The starting design is a 93-residue minibinder that lays two helices across the strands and loops of its target, a membrane protein from Marinomonas ushuaiensis, or possibly one domain of it. All structures and binding effects here are computed, not measured, and may be mistaken.

Target sequence: MEVKRFDSAEPYDAKGHFNMSAMRLQGKGVTNLEDYWVGFSTFLPGGGADKASAPTGKVYVVLKGEMTVTSSDGEVILGQYDSCYLPPNTERSIENKTNNPVQMLVISPN

Starting design: GYNVGGATRRDERRLKRQALSLRRQNAYLRAEEAKVRAKIAQGEKDGASKAKMKALEAELSRYVRKIKNLVVKYVRVSDVLTAVREYLALMAQ

Co-folded model of the target and the binder:
């Protein structure tokens, strides 16, 4: 069993993201989880990520606030405990269009 | 749950100013971070030495950490501000 305490989680550089901080909770060398990783992202008002795609699928789980996710399938607003799956190679952008912080989990294969 | 008993409109204004100040500090740190990212991109293009690239990555890492600390503080200020606003709205009834 490998525990990561939130207060000890290290931030990482999330390319193409702005007005936010990303932390790695599990995997990607932070723990010995090998097949995927779990991130914790906090977005200030107006924070988000530029339109981009990745070769890996992503799951977002919103824990606090409301996050707008835009893809080829349209635009959705994810509120507290809502989640979405973005298949591999899906172009998306995300934005906190509110005046409150957004906190969400990011779960991705390596 | 924050204890905001006895909070005033002055407290609300102070918290609003703190939140705005933190957003301005974030904009500054992101601008500095972007300059470091540009140096890294140029160093990759120019085949810069391992020592130079390691130093640039360390500098980037310091800005990433400063932004994280600022974001954590912003969330705390934002939560207290929300609680103060709810308290003041309740007391105005």
């Amino acid at each position: 069993m490998e525990v990561k305490r939130f207060d000890s989680a290290e931030p990482y550089d999330a390319k193409g993201h702005f007005n936010m901080s990303a932390m790695r909770l599990q995997g990607k060398g932070v723990t010995n989880l090998e097949d995927y990783w779990v991130g914790f992202s906090t977005f200030l008002p107006g924070g988000g990520a530029d339109k981009a795609s990745a070769p890996t699928g992503k799951v977002y789980v919103v824990l606090k606030g409301e996050m707008t996710v835009t893809s080829s399938d349209g635009e959705v607003i994810l509120g507290q405990y809502d989640s979405c799956y973005l298949p591999p190679n899906t172009e998306r952008s995300i934005e906190n269009k509110t005046n409150n912080p957004v906190q969400m989990l990011v779960i991705s294969p390596n | 749950g924050y204890n905001v008993g006895g909070a005033t409109r002055r407290d609300e204004r102070r918290l609003k100013r703190q939140a705005l100040s933190l957003r301005r500090q974030n904009a500054y740190l992101r601008a500095e971070e972007a300059k470091v990212r540009a140096k890294i991109a140029q160093g990759e293009k120019d085949g810069a030495s391992k020592a130079k690239m390691k130093a640039l990555e360390a500098e980037l890492s310091r800005y990433v950490r400063k932004i994280k600390n600022l974001v954590v503080k912003y969330v705390r200020v934002s939560d207290v501000l929300t609680a103060v606003r709810e308290y003041l709205a309740l007391m105005a009834q």

On the binder's first helix, N26 and R30 hydrogen-bond to the target's H17–N19 loop, while E33 and R37 lie by target D13. On the second, V64 and K68 meet target P11, V71 and Y74 cover target L44, and V75 and S78 touch target P101. Binder R65 and D79 form salt bridges with target E10 and K64, respectively. This is the first parent sequence, and only a design predicted to bind better replaces it.

What happens with R30L and Y74D? Predicted affinity is far lower. The binder cannot be placed reliably, so its new contacts are unknown. Leucine cannot make arginine's hydrogen bonds to target H17 and N19, and aspartate may be poorly suited to the nonpolar target residues L44, P45 and P101.

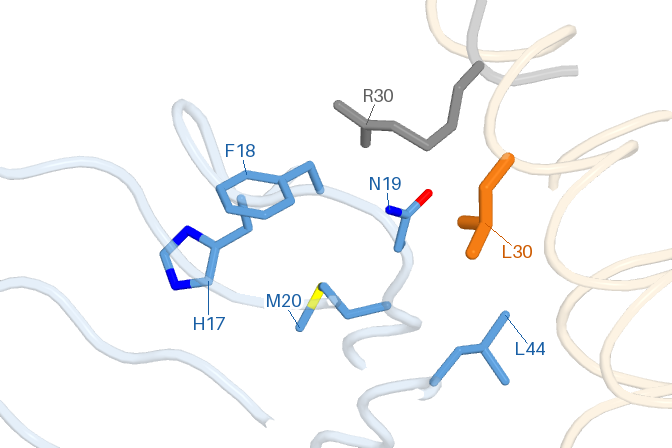
R30L beside target H17, F18 and N19, with the old side chain gray, the new one orange and target residues blue. Dashes in these pictures mark polar contacts in a single prediction; some don't hold up in repeat predictions, and the text doesn't count them.

How about R30V with V75Y? This is expected to be a much weaker binder, and no dependable structure of the complex emerges. Valine gives up the loop hydrogen bonds and is less comfortable in a helix, while tyrosine may crowd target P101. Either could be responsible.

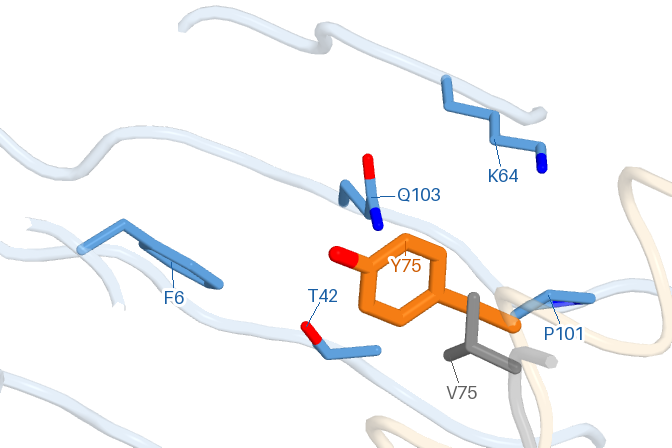
V75Y among target F6, T42, K64 and P101.

What do R30M and V64L do together? They are predicted to improve binding, and both enter the parent sequence. Binder M30 rests against target F18 without arginine's hydrogen bonds, so those bonds appear dispensable. Binder L64 keeps contact with target P11 and D13, though not Y12, and binder K68 trades contact with target S21 for a hydrogen bond to the A9 backbone. Better nonpolar fit and helix stability may both contribute.

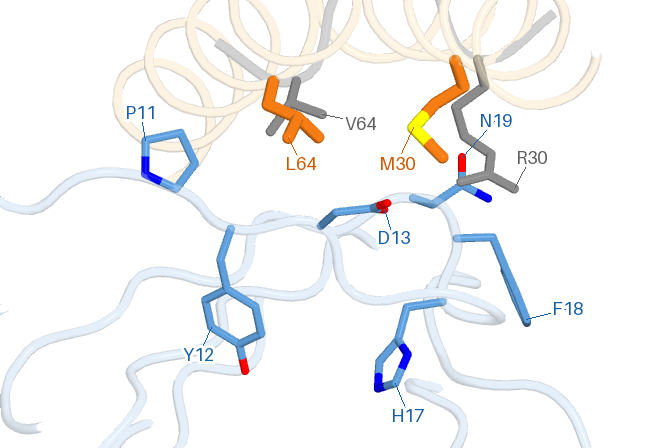
V64L and R30M with target P11, D13 and F18.

Where do Y74F and D79V lead? Predicted affinity is lower, and the binder sits differently. Its F74 touches target T42, L44 and P101 but leaves P45, while V79 meets target F6 in place of the salt bridge to K64. Losing that charge pair is a plausible cause.

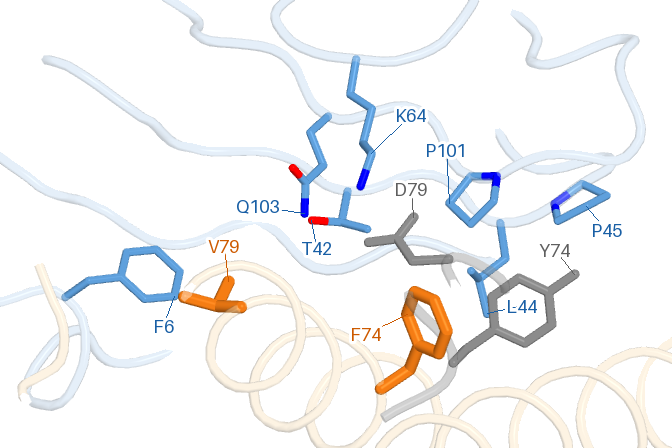
Y74F and D79V near target F6, L44, K64 and P101.

Do R23M and R65Q make a difference? Predicted affinity is about the same, so the parent sequence stays. Binder residue 23 exchanges a hydrogen bond to the target's P45 backbone for contact with L44. Binder Q65 still touches target P11 but loses the E10 salt bridge, which suggests that this pair matters little.

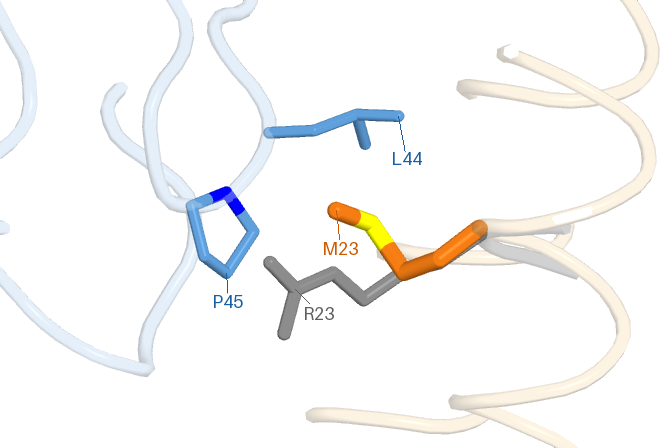
R23M beside target L44 and P45.

What follows from M30K and S78P? The pair is predicted to impair binding severely, leaving no trustworthy placement. Proline probably distorts the second helix where it meets target P101, and lysine brings a charge to where methionine touched target F18.

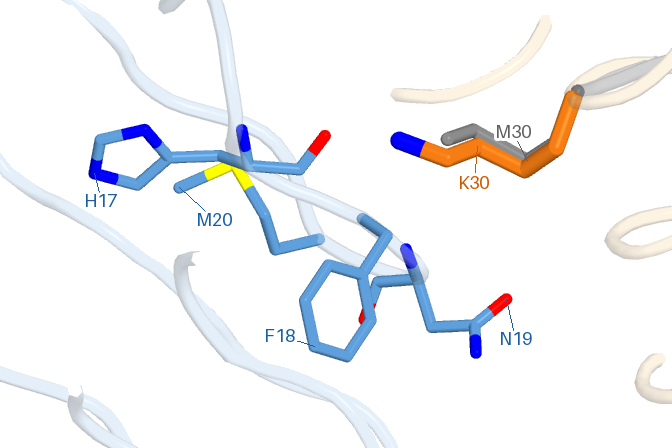
M30K near target F18 and N19, with the variant laid onto the parent's pose.

How does a design with R23E and Y74W fare? It is expected to be a weaker binder. Tryptophan keeps tyrosine's partners, but glutamate loses the hydrogen bond to target P45 and only grazes L44. Binder N26 also loses its bond to target N19, so the cost may lie along the first helix.

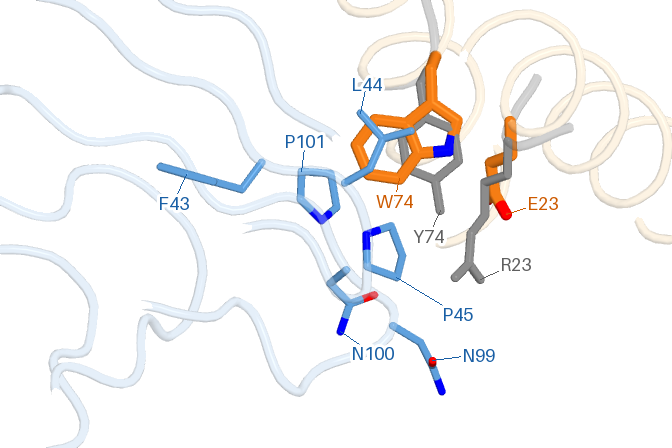
Y74W and R23E with target L44, P45 and P101.

And if the mutations are I67H and Y74A? Predicted binding is essentially unchanged, and neither is kept. Histidine, like isoleucine, hardly reaches target M20 and S21. Alanine leaves target P45 and P101 and just brushes L44, so the aromatic ring seems less important than its contacts suggest.

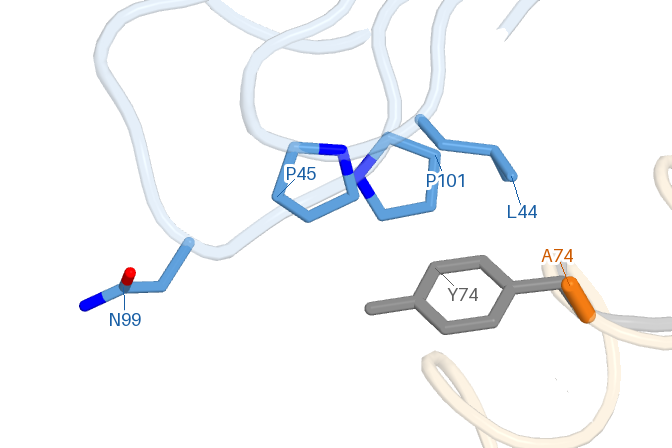
Y74A opposite target L44, P45 and P101.

What comes of R65N with S78L? Predicted affinity holds roughly level, and the parent sequence stands. The salt bridge to target E10 again disappears without evident cost, and leucine touches target P101 as serine did. Meanwhile, binder M30 moves from target F18 to N19, M20 and L44, and binder N26 loses its hydrogen bond.

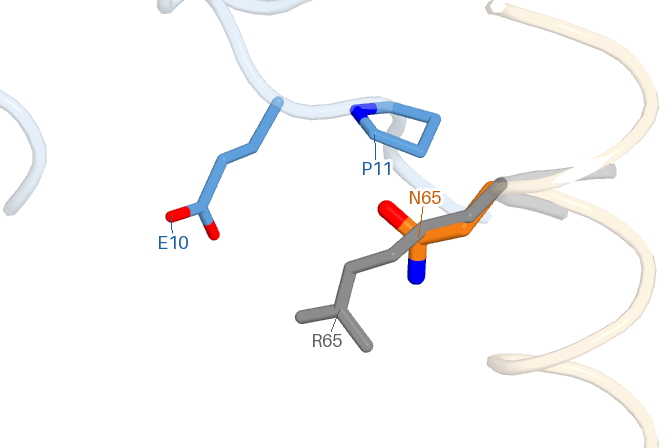
R65N beside target E10 and P11.

What about L64V and V71E? This design is expected to be a far weaker binder, with no reliable bound arrangement. Valine at binder position 64 was compatible with the starting interface, so suspicion falls mainly on glutamate, which would probably bury a charge against target S21, T42 and L44.

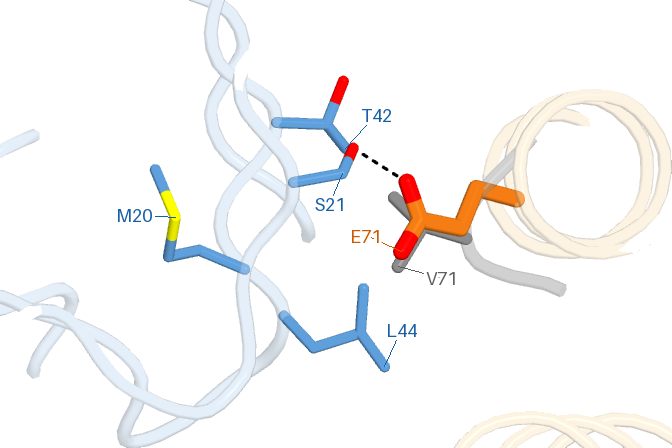
V71E facing target S21, T42 and L44.

Which way do L60I and D79Y move things? They are predicted to impair binding. Isoleucine makes fuller contact with target D13, and tyrosine lies against target K64 and P101, but the salt bridge is gone. Added contact apparently does not make up for the charge pair.

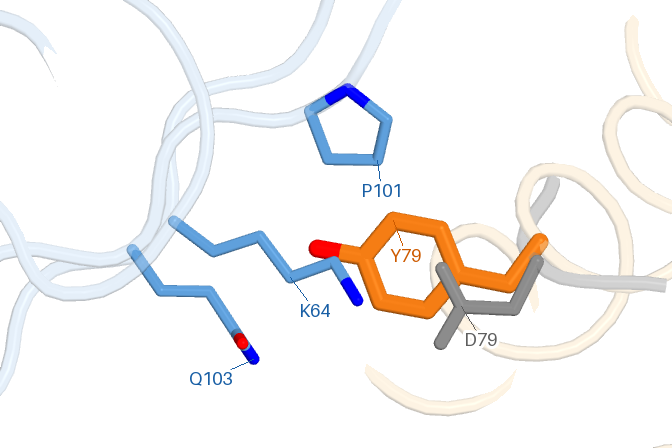
D79Y with target K64, P101 and Q103.

What is the effect of N26L and E33R? Predicted affinity is higher, and this design becomes the parent sequence. Leucine keeps contact with target L44 while giving up the hydrogen bond to N19. Arginine removes a negative charge near target D13 and hydrogen-bonds to the M20 backbone. Binder R37 gains a bond to the target's H17 backbone, and binder M30 shifts from target F18 toward N19 and M20. Relief of repulsion and a better nonpolar match are both plausible, but their shares cannot be separated.

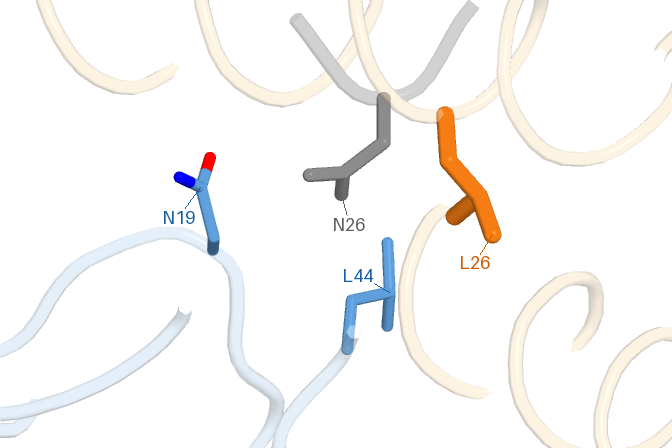
N26L beside target N19 and L44.

How does this parent respond to R37E and L64A? The result is expected to be a weaker binder. Glutamate loses the salt bridge to target D13 and the bond to H17, and it places like charges together. Alanine reaches target P11 but no longer Y12 or D13. Both probably loosen the hold on this loop.

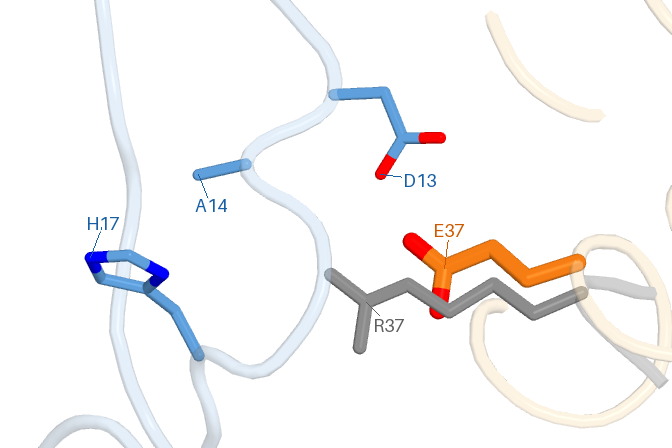
R37E near target D13, A14 and H17.

What if the mutations are L64Y and K68R? Predicted affinity is lower. Tyrosine adds a hydrogen bond to target D13, and arginine bonds to the target backbone at F6 instead of D7 and A9. However, binder R33 and R37 lose their backbone bonds, perhaps because the larger side chains nudge the first helix away.

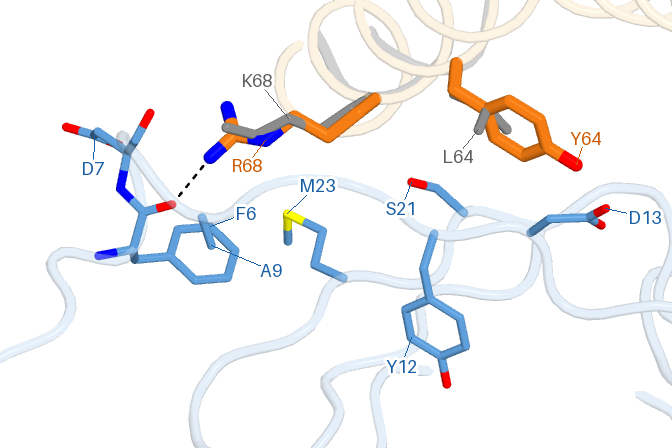
K68R and L64Y with target F6, D7, A9 and D13.

Do R37Y and K68I change the picture? They are predicted to impair binding. Tyrosine still touches target D13, and isoleucine still touches target P11 and M23, but the D13 salt bridge and the bonds to the H17, D7 and A9 backbones vanish. New hydrogen bonds from binder R23 and T82 apparently fail to compensate.

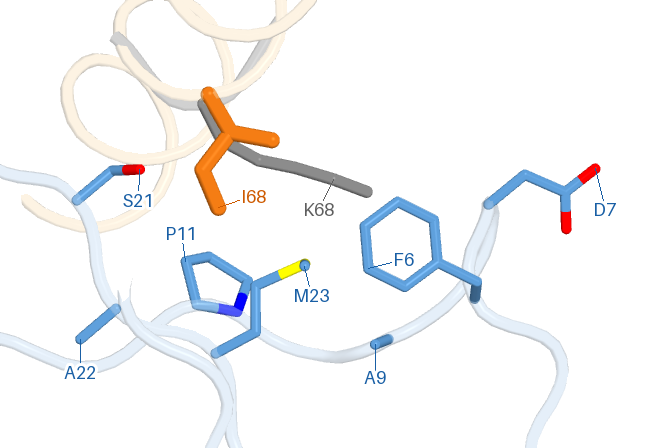
K68I among target D7, A9, P11 and M23.

What should we expect from M30H and K68F? Predicted affinity falls. Histidine retains target N19 but not methionine's contacts with M20 and L44. Phenylalanine leans on target F6 and M23 and cannot supply lysine's hydrogen bonds. Binder R33 gains a salt bridge to target D13, yet it and R37 lose their backbone bonds, which may add to the cost.

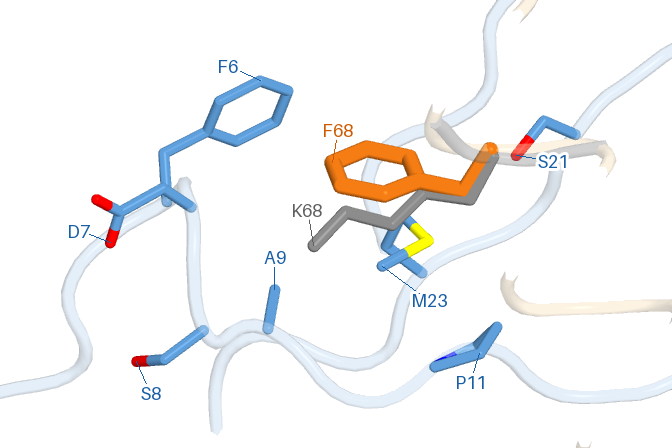
K68F near target F6, D7, A9 and M23.

How does R37Y behave alongside D79S? This design is expected to be a weaker binder. Tyrosine again touches target D13 without arginine's polar interactions, and serine offers target K64 a hydrogen bond in place of a salt bridge. Neutral contacts seem to be poor substitutes at one or both sites.

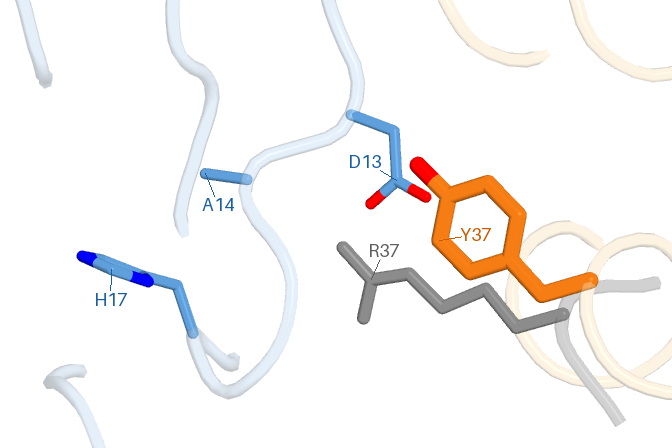
R37Y beside target D13, A14 and H17.

And Y74K with D79S? Predicted affinity is much lower, and the binder's position becomes too uncertain to read contacts. Lysine would bring a charge to the nonpolar patch around target L44, while serine removes the partner charge for target K64.

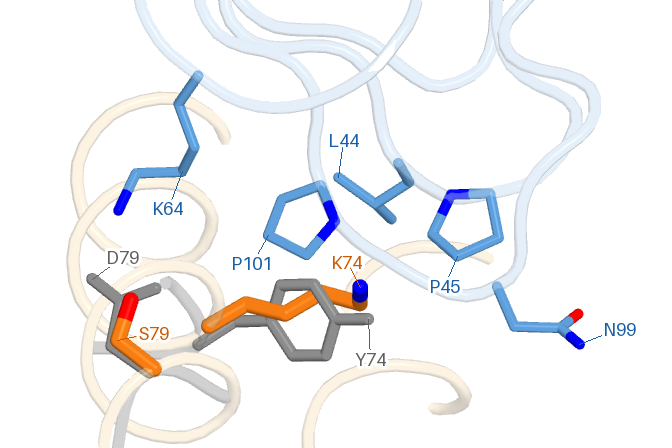
Y74K and D79S near target L44, K64 and P101, with the variant laid onto the parent's pose.

The best design overall carries N26L, R30M, E33R and V64L. Its interface is modelled with confidence, and it is expected to be a much stronger binder than the starting design.

Final sequence: GYNVGGATRRDERRLKRQALSLRRQLAYLMAERAKVRAKIAQGEKDGASKAKMKALEAELSRYLRKIKNLVVKYVRVSDVLTAVREYLALMAQ

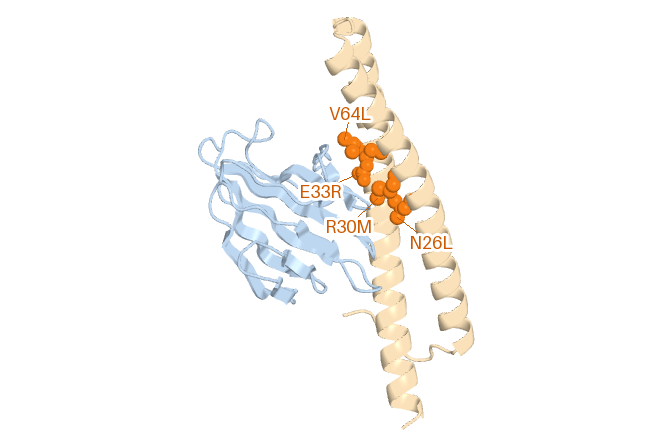
The final complex, with the target pale blue, the binder pale orange and side chains that differ from the start as orange spheres.

So what does this target want? The predictions favor arginines at binder positions 33 and 37, near target D13 and able to reach the target backbone, along with lysine at 68 for the backbone of target D7 and A9 and aspartate at 79 opposite target K64. Between these polar anchors they favor moderately sized nonpolar side chains: binder L26 and M30 by target L44, L64 along target P11–D13, and V71 over target S21 and T42. Binder positions 65 and 67 appear more forgiving, 78 accepts leucine, and 74 tolerates alanine, although designs with phenylalanine or tryptophan there have lower predicted affinity.

The predictions argue against acidic side chains near target D13, charge at binder position 74, glutamate at 71, proline within the second helix, and trading the polar anchors for mere contact. Because the mutations come in pairs, each preference for a single position remains an inference.